The target is a Flavobacterium protein annotated as a secretion system C-terminal sorting domain-containing protein.

Target sequence: MKNFYATLLLLLITCSFSLAQTKISFHKKGDNTAPADSDPLNLKYYPNPVKDVFYISFDKEITTIAVINFLGQTVIEKSIHSVQGSVDMSALAPGVYFIKVTTPSLSKTLKIIKE

Starting nanobody, numbered sequentially along the chain: QVQLQESGGGLVQAGGSLRLSCAASGSLDDNSTMGWYRQAPGKEREFVAGISDLGFKYYADSVKGRFTISRDNAKNTVYLQMNSLKPEDTAVYYCAVLNIYIDSGEDSTIRFYYYWGQGTQVTVSS

Predicted starting complex, target first:
Amino acid sequence: MKNFYATLLLLLITCSFSLAQTKISFHKKGDNTAPADSDPLNLKYYPNPVKDVFYISFDKEITTIAVINFLGQTVIEKSIHSVQGSVDMSALAPGVYFIKVTTPSLSKTLKIIKE
Amino acid sequence: QVQLQESGGGLVQAGGSLRLSCAASGSLDDNSTMGWYRQAPGKEREFVAGISDLGFKYYADSVKGRFTISRDNAKNTVYLQMNSLKPEDTAVYYCAVLNIYIDSGEDSTIRFYYYWGQGTQVTVSS
């Protein structure tokens, strides 16, 4: 019985975030310097890759933008309260970042590359 | 579920080198980051090095220029080449995988899942 509880404990450590969340879908490439029409919600963002400033616009008000690094840490969080916003990423190290865009009704996560 | 097996730890003189390996089995995500953390006695576990699915490499300041991370995607294996070792590098080194999930659809929440190896001891004598 001890081995059975140890096995159950390991399953609980996986946090039971349902394995039904196995499907990941995101828009991988906006390799354009101009606004890209890459999201069915008319969310536009550029550039990707970004060197200095990342721009975003939406048909609805954006509440906040958060920049999340490859370790899951939020490194920039900015209140916008507008249909347009920007984030100065010039001080960030090159690499993969995730941009969480929050509106009153939903949030959207983008994967971008910082040069 | 991801299972991790480390190897390559041991005792080495200061200035020496070691190469750590970590093989991953199970479901790695397309967005997975593989890497290494370490924990010295009486200290918190700290980040050492990471490598993204796209090959971007990340290093803690204390190891930049001395350690090199690499990844063999065909073997689901991450390596840490540790050169110019110092006594302060003495620690248990843990392999880690960070699976990153972004939910599909209109509302795309990001979720992070960490998986850890059992650790391998690295001891650097002065």

All structures and binding changes here come from computer predictions of the interface, and none is measured.

Round one combines Y58F, I100T and I110V, and computed binding goes down. In the parent sequence, the binder's Tyr58 rests on target Phe70 and Gly95 and hydrogen-bonds to the Val96 backbone. Its Ile100 and Ile110 both lie against target Phe98, with Ile110 also reaching target Thr109. Shrinking both isoleucines may leave that aromatic ring poorly covered, but the variant has no reliable modelled position, and no single mutation can be blamed.

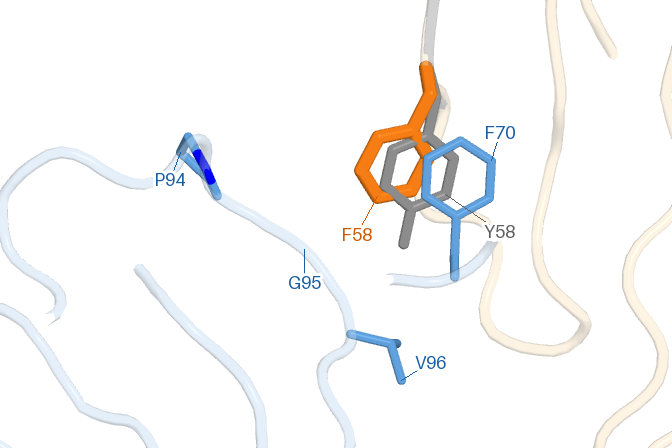
Y58F near target Phe70, Pro94, Gly95 and Val96, with the variant overlaid on the earlier pose (old side chain gray, new one orange, target residues blue). Throughout, dashed lines are the polar contacts of just the one model drawn; the text counts only contacts that most of the models share.

Round two makes S52A in CDR2, which is predicted to be tolerated. The binder's Ser52 only grazes target Val96, and after a shift in pose the alanine grazes Phe70 instead. The hydroxyl seems to contribute little here. The parent sequence stays.

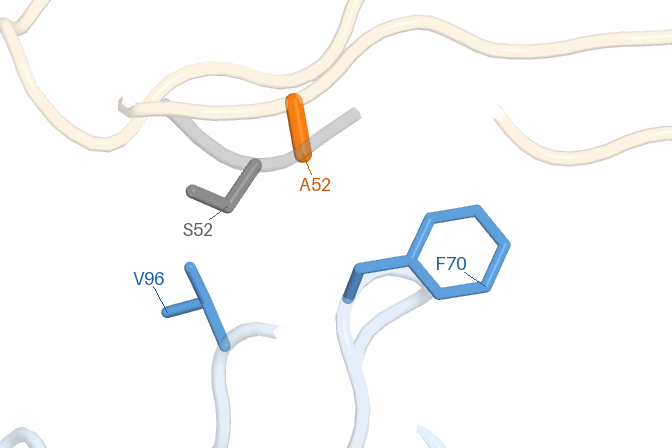
S52A beside target Phe70 and Val96.

With Y101L in round three, computed binding is about unchanged. The pose moves, but neither tyrosine nor leucine at this CDR3 position keeps a steady hold on the target, so there is probably little to lose. The mutation is not kept.

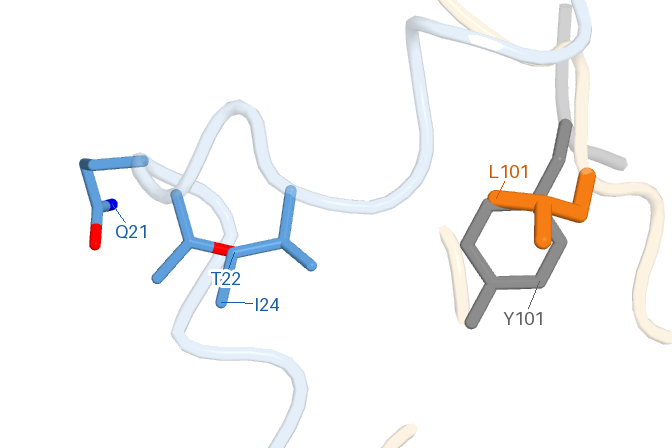
Y101L with target Gln21, Thr22 and Ile24.

Round four brings F56V, I102L and S104G, a combination that underperforms in silico. The binder's Phe56 covers target Gly95, Val96 and Ile113, its Ile102 sits on target Phe98 and Thr109, and its Ser104 just brushes Lys23. Valine is probably too short to replace the ring, although the three effects cannot be separated and the variant's placement is uncertain.

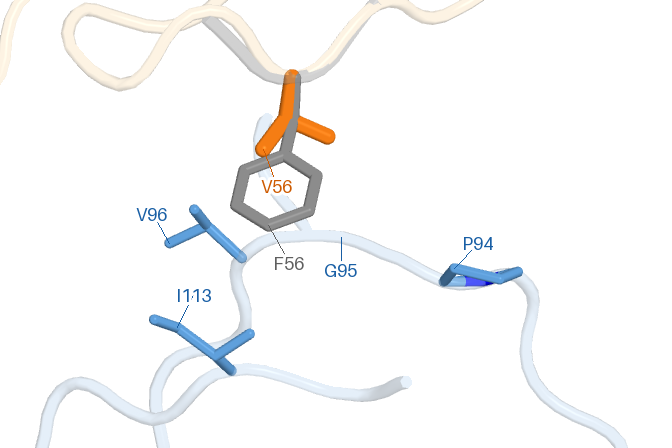
F56V overlaid on the earlier pose, with target Pro94, Gly95, Val96 and Ile113.

S108T, in round five, is predicted to be neutral. The binder's Ser108 pairs backbone to backbone with target Ser107 and Thr109 and makes further hydrogen bonds to Thr109. Threonine preserves these and adds packing against target Lys108, but the pose shifts and the binder's Gly105 loses its backbone hydrogen bond to that lysine. Gain and loss may cancel, and serine stays.

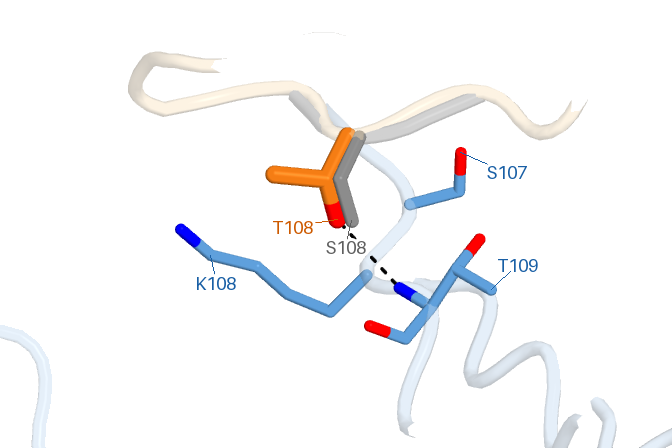
S108T with target Ser107, Lys108 and Thr109, the old binder overlaid on the new pose.

Round six tries E106V, and computed binding holds level. The binder's Glu106 leans on target Leu41, whereas valine, in a shifted pose, only skims Asp39 and Lys108. Neither the charge nor the leucine contact appears important, and the parent sequence is retained.

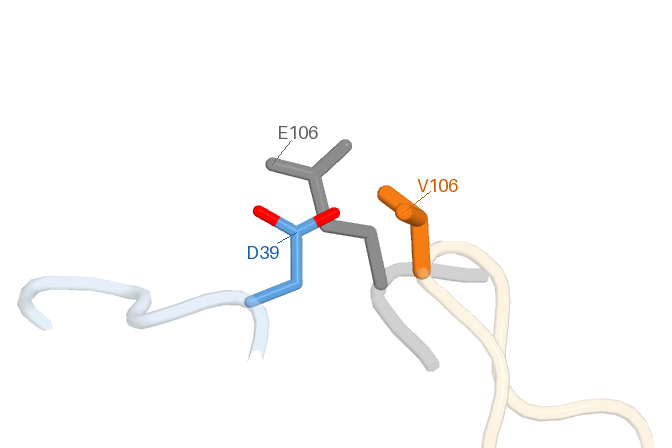
E106V near target Asp39, the old binder overlaid on the new pose.

Round seven joins Y58F, D107H and T109E, and the result is expected to be a stronger binder. The binder's Thr109 had hardly any contact, while Glu109 forms a salt bridge with target Lys100. The new His107 still lies on target Leu106 but gives up the aspartate's hydrogen bonds to Ser107. The binder's Phe58 loses the bond to the Val96 backbone and moves onto target Leu71. As the pose adjusts, binder Ser52 and Phe56 settle against target Phe70, and framework Phe47 leaves it.

The salt bridge is a plausible source of the gain, though no variant isolates it. Y58F also appeared in round one, so its effect cannot be read from either combination. All three mutations enter the parent sequence.

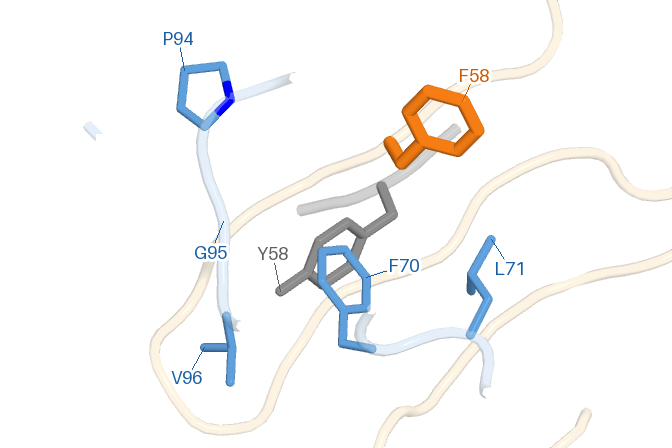
Y58F with target Phe70, Leu71, Pro94, Gly95 and Val96.

In round eight, S52T is predicted to be severely damaging. The binder's Ser52 now sits against target Phe70, and the threonine variant cannot be placed with confidence. Since alanine was tolerated in the earlier background, the likely problem is room: a branch at the beta carbon may crowd the target's ring.

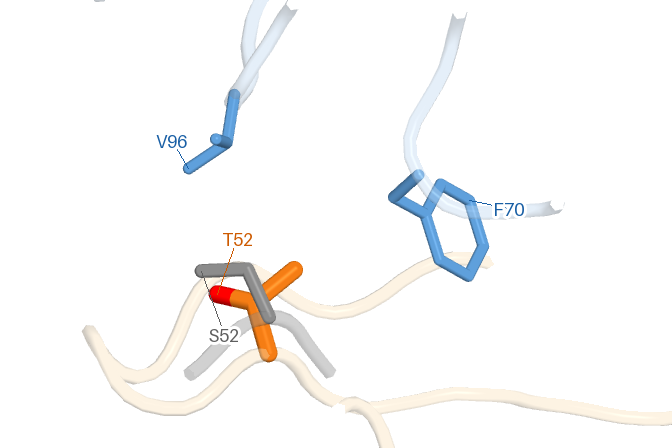
S52T beside target Phe70 and Val96.

E106D follows in round nine and performs much like the parent sequence in silico. The shorter acid still reaches target Leu41, and the binder's His107 gains a hydrogen bond to the target's Ser107 backbone without evident benefit. As with valine, position 106 looks permissive. Glutamate stays.

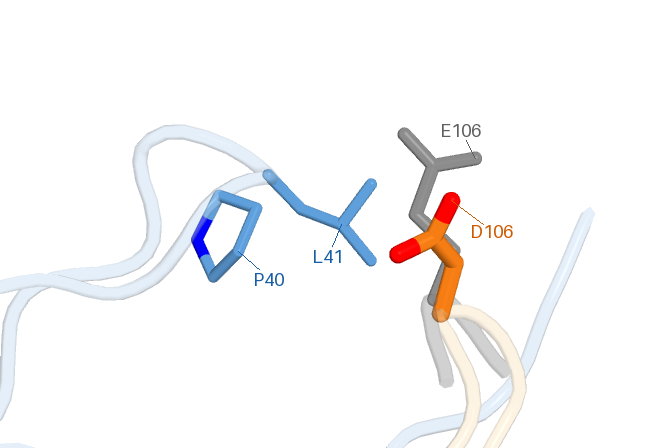
E106D with target Pro40 and Leu41, the old binder overlaid on the new pose.

Round ten introduces S104L, which is predicted to impair binding. Neither side chain at this CDR3 position touches the target consistently, so the contacts do not explain the drop. The pose does shift, and leucine may alter how the loop sits.

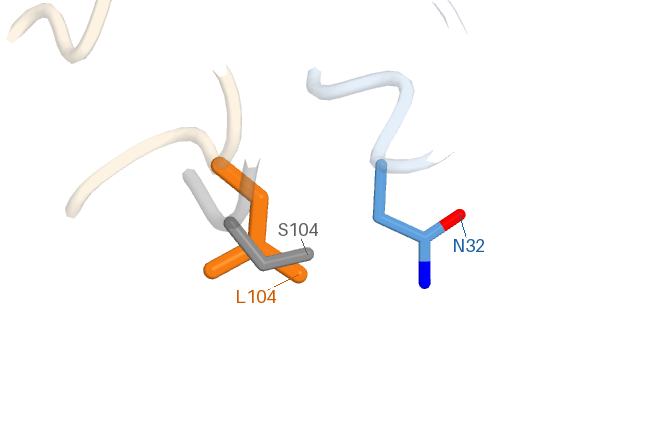
S104L near target Asn32, the old binder overlaid on the new pose.

With L54F in round eleven, computed binding goes down sharply. The binder's Leu54 nestles against target Val96, and no dependable complex emerges with phenylalanine. Both residues are hydrophobic, which suggests that shape matters: a broad, rigid ring may not fit where the leucine does.

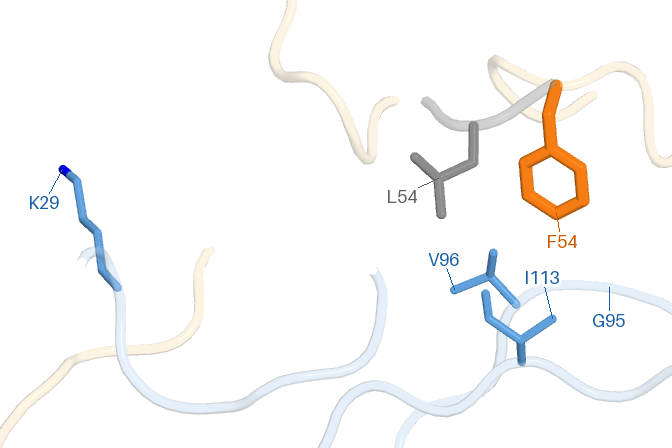
L54F with target Lys29, Gly95, Val96 and Ile113.

Round twelve makes I100K, and the variant is expected to be a much weaker binder. The binder's Ile100 spans target Phe70 and Phe98, while the lysine variant finds no convincing position. Burying a charge against these rings is probably costly. Round one's polar threonine fits the same preference for a hydrophobic side chain, though it came with other mutations.

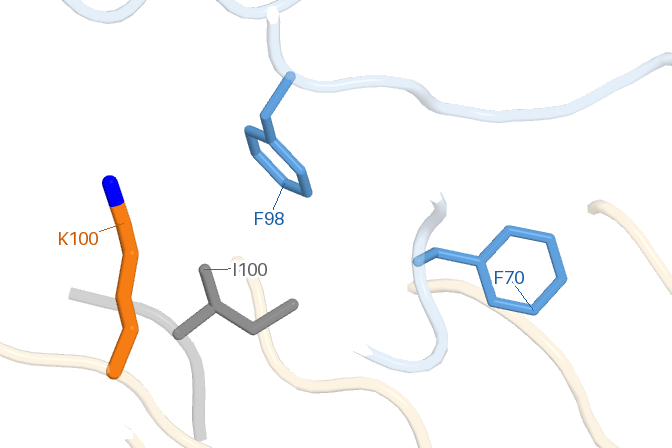
I100K overlaid on the earlier pose, with target Phe70 and Phe98.

Round thirteen combines I51A, S52F and L98N, which together underperform badly in silico. The binder adopts a different pose. Its Ala51 loses the isoleucine's faint contact with target Phe70, and its Phe52 presses on both Phe70 and Val96. Its Asn98 trades leucine's packing on target Leu71 for a hydrogen bond to the Phe70 backbone. Crowding at position 52 would agree with the threonine result, but the lost hydrophobic contact could also contribute.

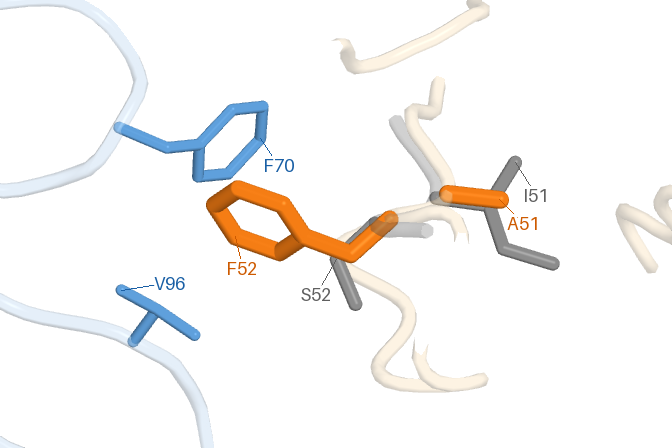
S52F and I51A with target Phe70 and Val96, the old binder overlaid on the new pose.

In round fourteen, F58K is predicted to improve binding greatly. Like the phenylalanine, the binder's Lys58 lies against target Leu71, now in a shifted pose. It forms no salt bridge, and the contacts do not account for so large a gain. One possibility is that the flexible chain packs on the leucine while its charged tip stays in water, letting the binder seat better. F58K joins the parent sequence.

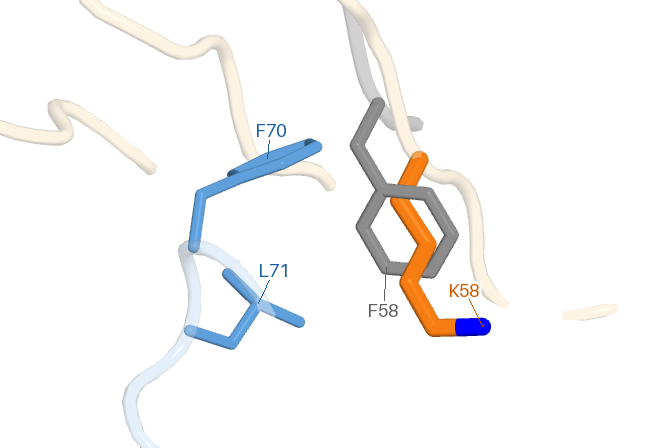
F58K beside target Phe70 and Leu71.

Round fifteen applies N31W, D53S and D103M, and computed binding goes down. The binder's Asn31 touches target Phe98 and Lys111 and hydrogen-bonds to the lysine. Tryptophan extends the packing to Val96 but loses that bond, and D53S removes the binder's salt bridge to the same lysine. Position 103 has no lasting contact before or after. Although the shifted pose brings binder Ile102 against target Lys111, losing both polar partners of that charge may outweigh the added packing. The individual effects remain unknown.

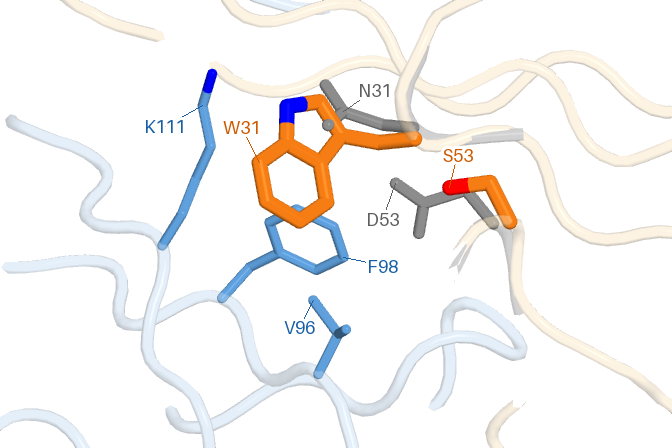
N31W and D53S with target Val96, Phe98 and Lys111, the old binder overlaid on the new pose.

Y101W, in round sixteen, is predicted to be tolerated. The binder's Tyr101 by now touches target Ala20, whereas tryptophan reaches Ile24. The pose shifts, and binder Tyr114 loses its hydrogen bond to the target's Leu71 backbone. As with leucine earlier, nothing is gained overall, so tyrosine stays.

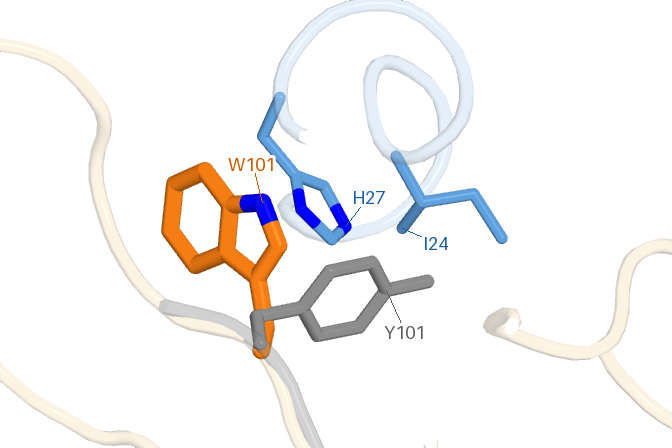
Y101W with target Ile24 and His27, the old binder overlaid on the new pose.

The best design is the parent sequence from round fourteen, carrying Y58K, D107H and T109E relative to the start. It is expected to be a much stronger binder than the starting nanobody, and its interface is modelled with confidence.

Final sequence: QVQLQESGGGLVQAGGSLRLSCAASGSLDDNSTMGWYRQAPGKEREFVAGISDLGFKKYADSVKGRFTISRDNAKNTVYLQMNSLKPEDTAVYYCAVLNIYIDSGEHSEIRFYYYWGQGTQVTVSS

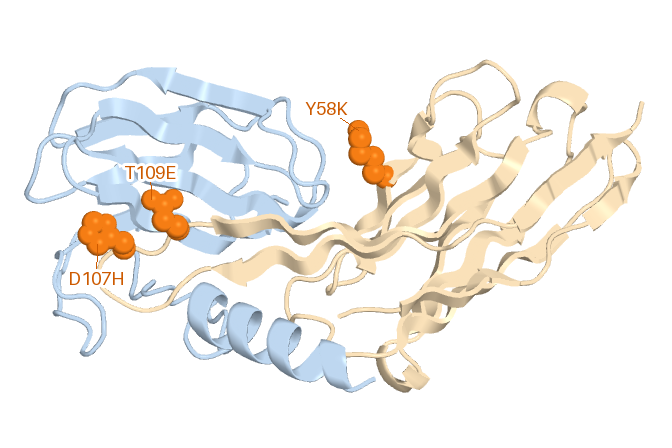
The final complex, with the target pale blue, the binder pale orange and side chains that differ from the start as orange spheres.

The predictions favor a binder that closely covers the target's hydrophobic surface at Phe70, Leu71, Val96, Phe98 and Ile113. On the binder, this means a small residue at 52, leucine at 54, isoleucine at 100 and lysine in preference to phenylalanine at 58. Phe56, Leu98, Ile102 and Ile110 complete the cover, though they were changed only in combinations.

Around this surface, the favored design meets the target's lysines with polar partners: binder Asn31 and Asp53 for Lys111, and binder Glu109 for Lys100. The binder's Ser108, or a threonine there, pairs with the target strand at Ser107 and Thr109, while binder positions 101 and 106 accept varied side chains. The predictions argue against branching or bulk at binder position 52, an aromatic ring at 54, a positive charge at 100 and leucine at 104, and, less certainly, against depriving target Lys111 of its polar partners.